# Tuning a minibinder against a putative DNA-binding protein

The target is a putative DNA-binding protein from *Alloprevotella tannerae*.

Target sequence: MKIMLYYLVSRRNPLKREEIKWYAQPVRVRPIELQTLATDIESRTTLSRADVKGLLDAVEHELIAQLAAGNRVALGDLGSFKLKIRSRGEKEKKKFTPKNILGTRVLFRCSTKLRHYFSLQGGSVRLMQVKSEKDQTPAPKSGQ

Starting binder: GRAELERSARIMRKLLVDLERDPADDLMYPILVFLFEFMLWQNRQRIRRSRDPELKRGYRRDYREFRAAYRAIRRRHGQ

Predicted starting complex, target first:
């Protein structure tokens, strides 16, 4: 069972300035590097570390290439990537020109399986409150 | 080239061994399925792009054989 650390932060309600509410903020963490991921996969498969790293590098390369070609890319039970075009609208279709295009964005959409896995009902992650981002000792259970 | 063809075949054979395991017992199984299907797709692109007839035939042969073996495993596991 994995533990995700969080601490409390206060935020002012933009619609009601006198109202301040407390929210959970995840403790920032260092990303897992590709090499560490490859070691973990190697330990669970017949693949060598070099095989895993080479394959993951190839997936990354092809993901970028396919997105650049305008294709949607599905990563099995993880979800999918696609490009979304951003544009400034026009009232009349015939007045739309390429100058209306503001750019593109990469979008990721989680699969249903991944969303369920990390939902509260999925039960895969335990949350633990710490005193602050810099003092990661456990907070008292009463939300302190 | 030929070295890439042989490496691809070696990796796909290893993945087939891992895919024989019971899907219910392996949290990594969906990743293995994804990686294998990516390898099949990659072989298909290499068939299309290769200008060397011998390499083209090699990728085509591997694609057919690995795809058939993969489908057999998936059927045994109930897809």
């Amino acid at each position: 069972m994995k533990i995700m650390l969080y601490y409390l932060v206060s935020r002012r309600n933009p619609l009601k300035r006198e109202e301040i509410k407390w929210y959970a903020q995840p403790v920032r963490v260092r990303p897992i590097e590709l090499q560490t991921l490859a070691t973990d996969i190697e330990s669970r498969t017949t693949l060598s570390r070099a095989d895993v790293k080479g394959l993951l590098d190839a997936v990354e390369h092809e993901l970028i290439a396919q997105l650049a070609a305008g294709n949607r890319v599905a990563l099995g039970d993880l979800g999918s990537f696609k490009l979304k075009i951003r544009s400034r609208g026009e009232k009349e279709k015939k007045k739309f020109t390429p100058k209306n295009i503001l750019g593109t964005r990469v979008l990721f959409r989680c699969s249903t399986k991944l969303r369920h896995y990390f939902s509260l009902q999925g039960g895969s992650v335990r949350l633990m409150q710490v005193k602050s981002e810099k003092d990661q000792t456990p907070a008292p259970k009463s939300g302190q | 080239g030929r070295a890439e063809l042989e490496r691809s075949a070696r990796i796909m054979r290893k993945l087939l061994v891992d895919l024989e395991r019971d899907p219910a017992d392996d949290l990594m199984y969906p990743i293995l399925v994804f990686l294998f299907e990516f390898m099949l797709w990659q072989n298909r692109q290499r068939i299309r792009r290769s200008r060397d007839p011998e390499l083209k035939r090699g990728y085509r042969r591997d694609y057919r054989e690995f795809r058939a073996a993969y489908r057999a495993i998936r059927r045994r596991h109930g897809q």

All structures and binding outcomes here are computational predictions, and none has been measured.

## The target's Arg44 to Asp51 stretch

Binder Ile11, on helix 1, rests against target Asp51. What happens when I11A trims it to a methyl group? The result is a predicted loss, and the variant cannot be placed reliably on the target. The larger side chain probably helps seat helix 1. The starting design remains the reference, the best design so far, on which each new variant is built.

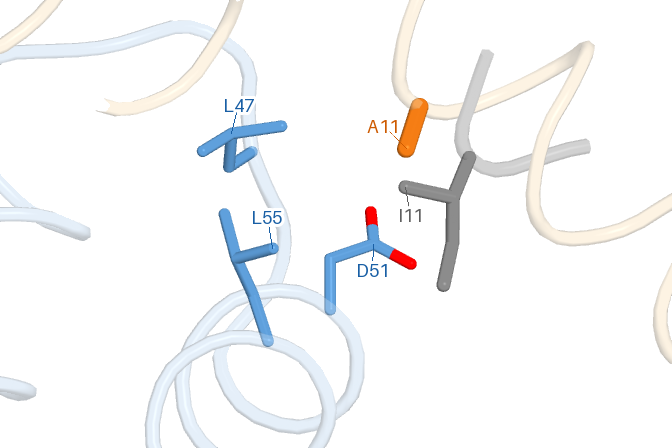
I11A near target Leu47, Asp51 and Leu55, with the old side chain gray, the new one orange and target residues blue. Each close-up shows one of several predicted models, with close polar atoms joined by dashes; the description keeps to bonds found in a majority of the models.

Binder Asp18 touches target Thr45 and Thr46, hydrogen bonding to the latter's backbone and side chain. How does D18T fare? It gives a predicted gain and becomes the reference. Thr18 keeps only the Thr45 contact, but binder Ile11 reaches target Leu47, and binder Asp26 forms a salt bridge with target Arg44. Binder Lys14 trades its bonds to target Thr46 and Asp51 for packing against Thr46. These adjustments may outweigh the lost polar bonds.

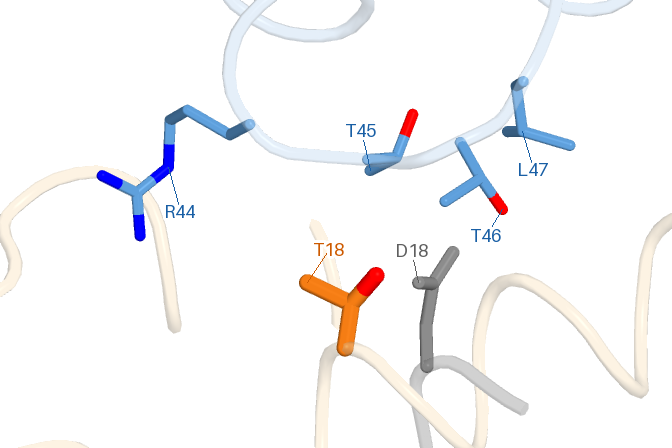
D18T beside target Arg44, Thr45, Thr46 and Leu47.

On helix 2, binder Leu27 lies against target Tyr117. What does introducing a charge with L27E do? Predicted binding is about the same, so Leu27 stays. The glutamate forms a salt bridge with target Arg44, apparently an even exchange for the hydrophobic contact.

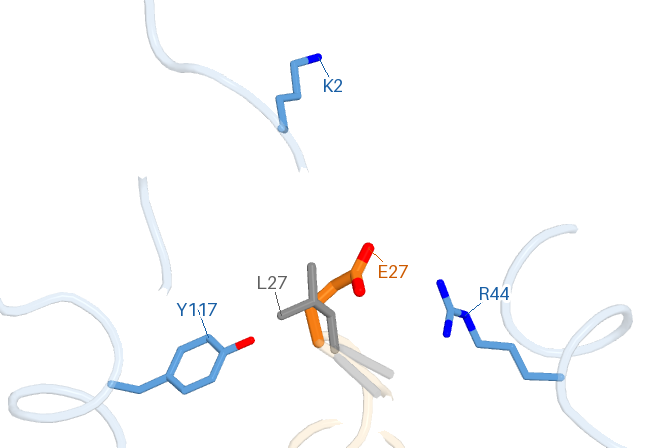
L27E with target Lys2, Arg44 and Tyr117.

Binder Arg21, on helix 1, hydrogen bonds to the backbone of target Arg44. Does the shorter, neutral side chain of R21Q matter? Little change is computed, and the reference stands. Gln21 makes no lasting target contact, suggesting that the hydrogen bond contributes little.

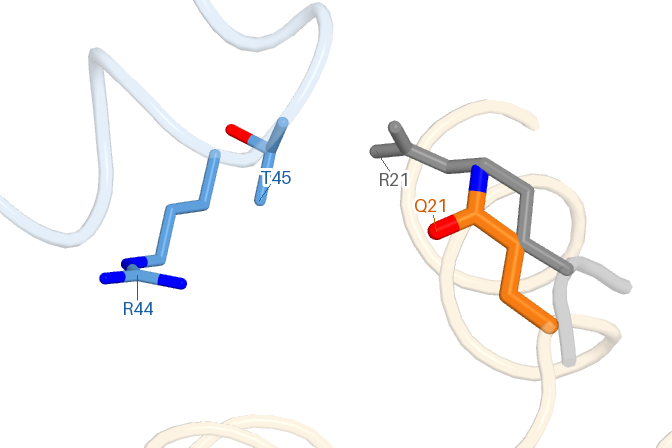
R21Q near target Arg44 and Thr45.

Binder Leu15, also on helix 1, meets target Leu47. How is an aromatic ring received in L15F? The mutation is computed to be unfavorable and is dropped. Phe15 still touches Leu47, so the contacts do not explain the result; the rigid ring may simply fit less well.

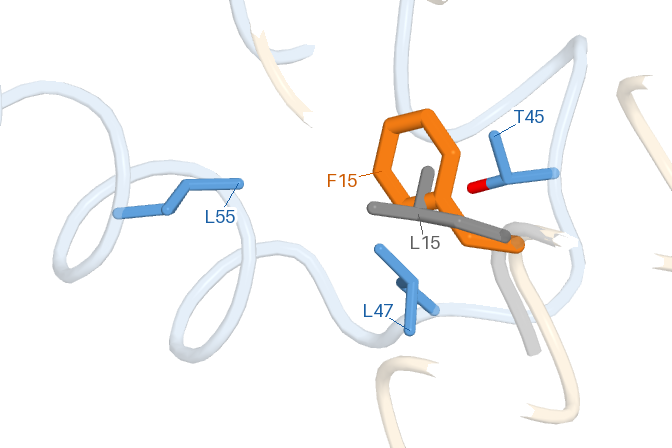
L15F among target Thr45, Leu47 and Leu55.

## The target's helical face around Leu55

Binder Leu35, on helix 2, sits against target Ile41 and Leu55. Can methionine stand in for it, as L35M? This brings a predicted loss, and Leu35 is kept. Met35 has the same partners, so any reason is a guess: a flexible, unbranched chain may cost more to hold in place.

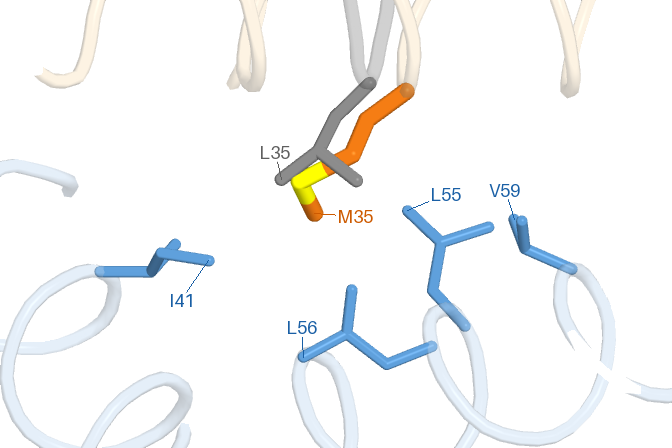
L35M with target Ile41, Leu55, Leu56 and Val59.

A turn along the helix, binder Met39 also touches target Leu55. What follows from M39Y? The predicted loss is large, and the variant is set aside. No dependable bound arrangement emerges. Tyrosine's ring or its hydroxyl may be hard to accommodate here.

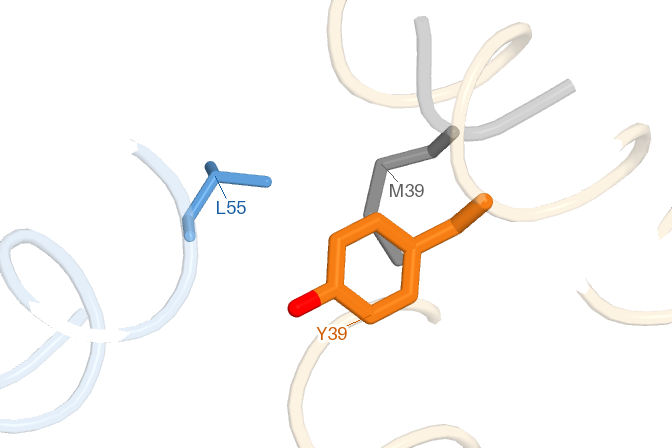
M39Y beside target Leu55.

## Around the target's Tyr117 and Leu75 to Leu78

Binder Asp26, in the loop before helix 2, holds the salt bridge to target Arg44. What if D26P removes its charge? The prediction hardly moves, and Asp26 remains. Pro26 leans on target Tyr117, binder Asp25 takes over the bridge, and binder Leu32 meets target Thr45. The neighboring acid seems to compensate.

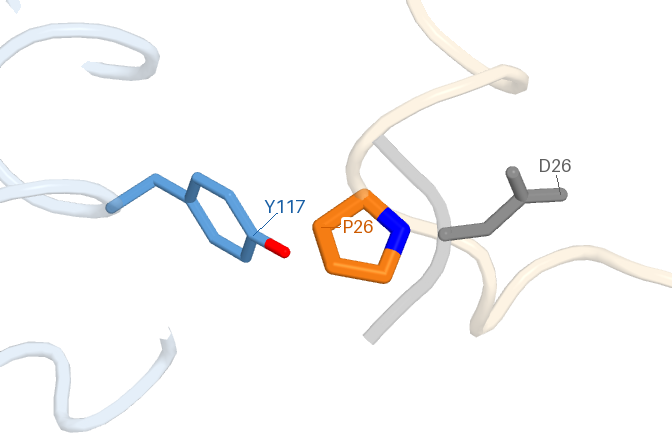
D26P near target Tyr117, with the old binder laid onto the new pose.

Binder Phe34, on helix 2, spans target Val59, Leu75 and Leu78. How does the much smaller side chain of F34V compare? It is computed to be favorable and joins D18T in the reference. Val34 gives up Val59 but keeps both leucines, while binder Ile31 gains packing with target Ile41, and binder Asp26 with target Arg44. Less bulk may let the helix settle more snugly.

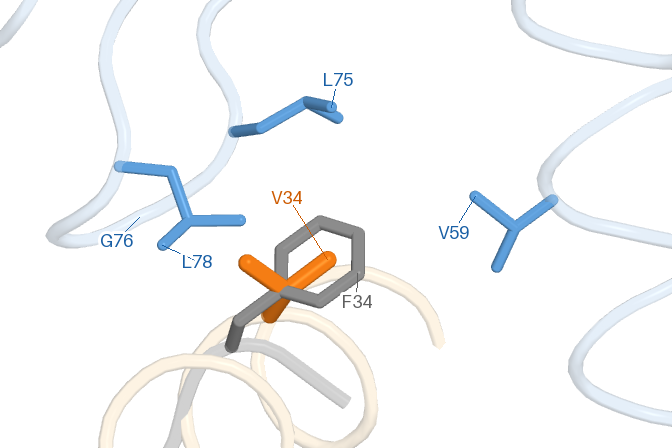
F34V with target Val59, Leu75, Gly76 and Leu78.

Binder Leu27 still contacts target Tyr117. Does L27E behave differently with binder Val34 in place? It is again computed to be neutral and is not kept. Glu27 now only grazes target Arg44 and Tyr117, which suggests that little depends on leucine's packing.

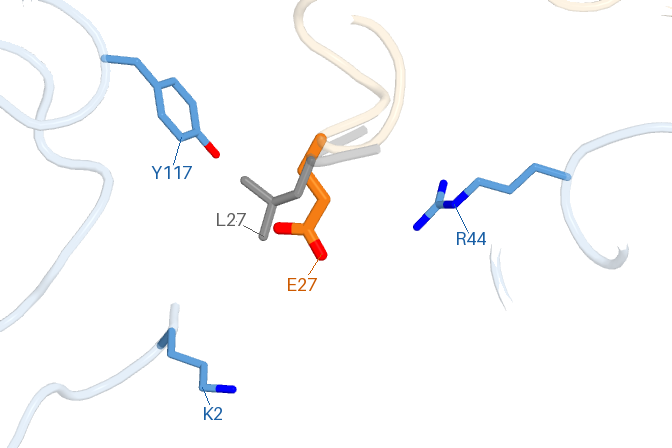
L27E near target Lys2, Arg44 and Tyr117.

## The binder's tail and helix 2

Gln79, the binder's C-terminal residue, brushes target Asp77 and Lys113. What does shortening it with Q79A do? There is no clear predicted change, so the reference keeps Gln79. Alanine retains only a faint contact with Lys113, consistent with a tail that contributes little in this design.

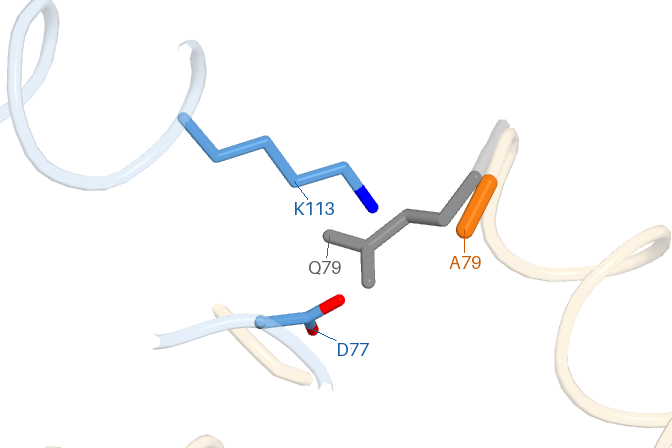
Q79A near target Asp77 and Lys113.

Back at binder Met39, against target Leu55, M39F supplies a ring without tyrosine's hydroxyl. Does that make a difference? This mutation too is computed to be strongly unfavorable, and Met39 stays. The variant has no reliable placement. Since both aromatics fare badly, ring bulk or rigidity is a likelier cause than the hydroxyl.

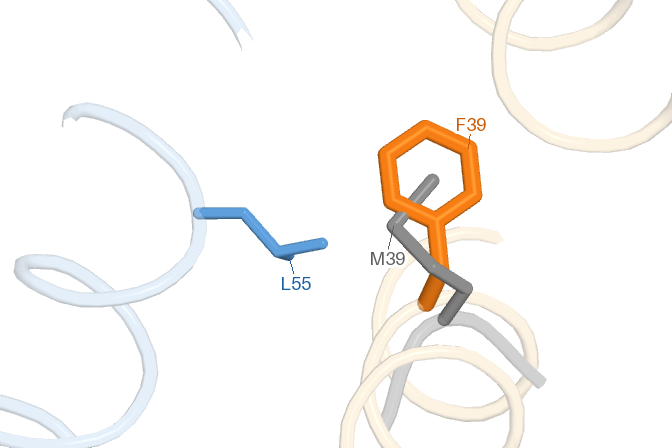
M39F beside target Leu55.

Binder Pro30, early in helix 2, touches target Leu78. How does a ring fare here, in P30F? A predicted gain makes this variant the reference. Phe30 reaches target Asp77, Leu78, Lys113, Leu114 and Tyr117. Binder Gln79 gains a hydrogen bond to target Lys113, while binder Asp26 loses its packing against target Arg44. The ring probably fills a largely hydrophobic patch that proline leaves uncovered.

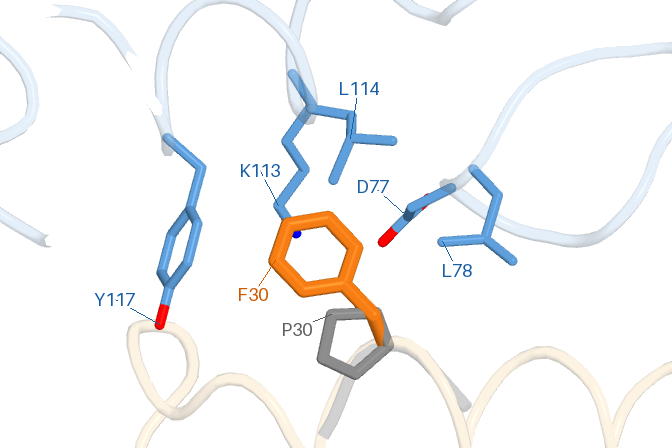
P30F among target Asp77, Leu78, Lys113, Leu114 and Tyr117.

Binder Val34 contacts target Leu75 and Leu78. With binder Phe30 a turn away, what comes of restoring the original ring through V34F? The outcome is a predicted loss, so Val34 is retained. Phe34 regains target Val59 and binder Trp41 reaches target Gln66, but binder Phe30 loses target Leu114 and binder Leu35 loses target Ile41. In both backgrounds, bulk at position 34 seems to disturb packing elsewhere.

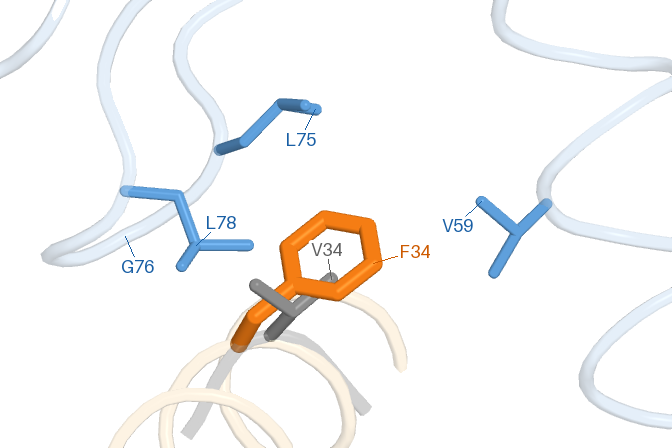
V34F with target Val59, Leu75, Gly76 and Leu78.

Binder Leu27 now makes a backbone hydrogen bond to target Tyr117 as well as lying against it. What does L27E do in this setting? Predicted binding is once more level, leaving the reference unchanged. Glu27 preserves both interactions and adds a salt bridge to target Lys2. Such a bridge may only repay the cost of drawing the charges away from water.

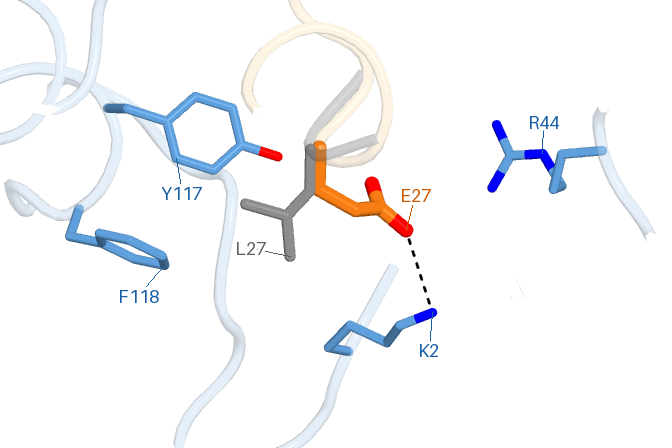
L27E with target Lys2, Arg44, Tyr117 and Phe118.

Binder Leu32, on helix 2, makes only glancing contact with target Ile41 and Thr45. What happens when L32N makes it polar? A large predicted loss follows, and the mutation is discarded. Asn32 skims the same residues, but binder Arg10 loses a salt bridge to target Asp51, and binder Leu35 parts from target Ile41. Leucine may support the binder's own shape, a role that suits polar, weakly helix-forming asparagine poorly.

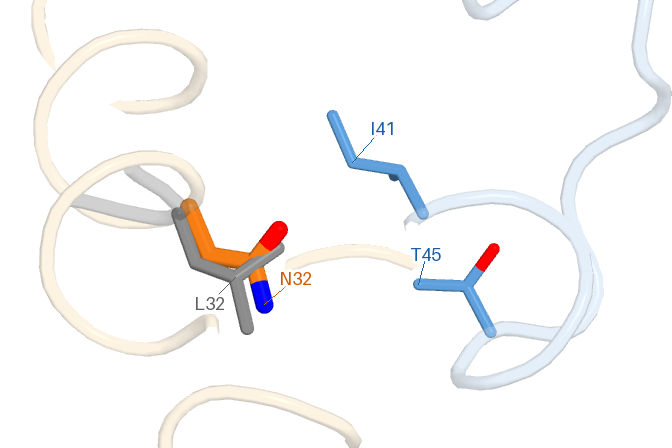
L32N near target Ile41 and Thr45.

Binder Glu37, on the same helix, just reaches target Gly76. How does the opposite kind of swap, the hydrophobic E37I, turn out? It is computed to be highly unfavorable, and Glu37 stays. The variant yields no trustworthy bound structure, and the faint original contact does not explain why. Isoleucine's branching or the missing charge might unsettle the helix.

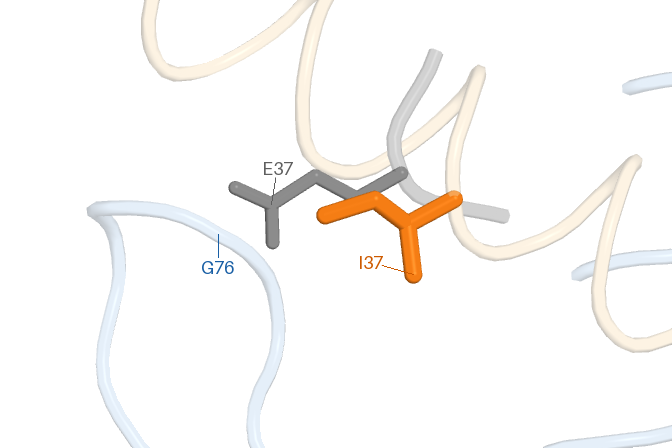
E37I near target Gly76, with the variant laid onto the earlier design's pose.

## The whole interface

The best design overall carries D18T, P30F and F34V. It shows a large predicted gain over the start, and its interface is modelled with confidence.

Final binder: GRAELERSARIMRKLLVTLERDPADDLMYFILVVLFEFMLWQNRQRIRRSRDPELKRGYRRDYREFRAAYRAIRRRHGQ

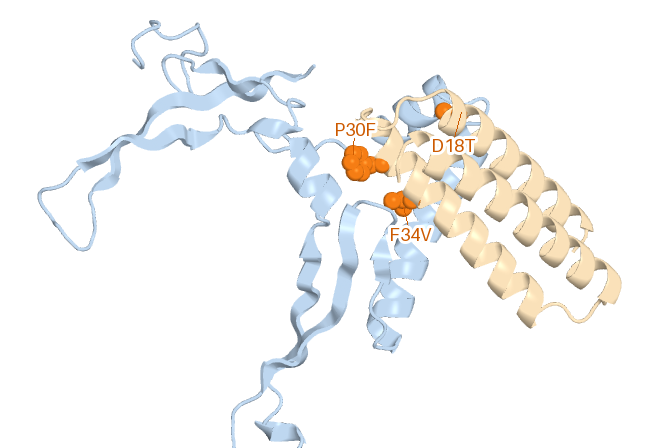
The final complex, with the target pale blue, the binder pale orange and side chains that differ from the start as orange spheres.

The predictions favor a hydrophobic helix 2 with side chains sized to each site. Binder position 30 suits an aromatic ring against target Leu78, Leu114 and Tyr117, while position 34 suits a compact valine against target Leu75 and Leu78. Around target Leu55, the binder does best with Leu35 and Met39. Binder Met28, Phe38 and Trp41 extend the contact surface, though no variant tests them.

On helix 1, the predictions favor aliphatic Ile11 and Leu15 against target Leu47, and threonine over aspartate at position 18, beside target Thr45. Binder Arg10, Asp26 and Arg74 pair with target Asp51, Arg44 and Asp77, respectively. Binder positions 21, 26, 27 and 79 tolerate the mutations tried, and an added salt bridge at 27 brings no predicted gain.

The binder changes to avoid are alanine at 11, methionine at 35 and aromatic rings at 15, 34 and especially 39. The predictions also strongly favor Leu32 over asparagine and Glu37 over isoleucine, even though these binder residues scarcely meet the target.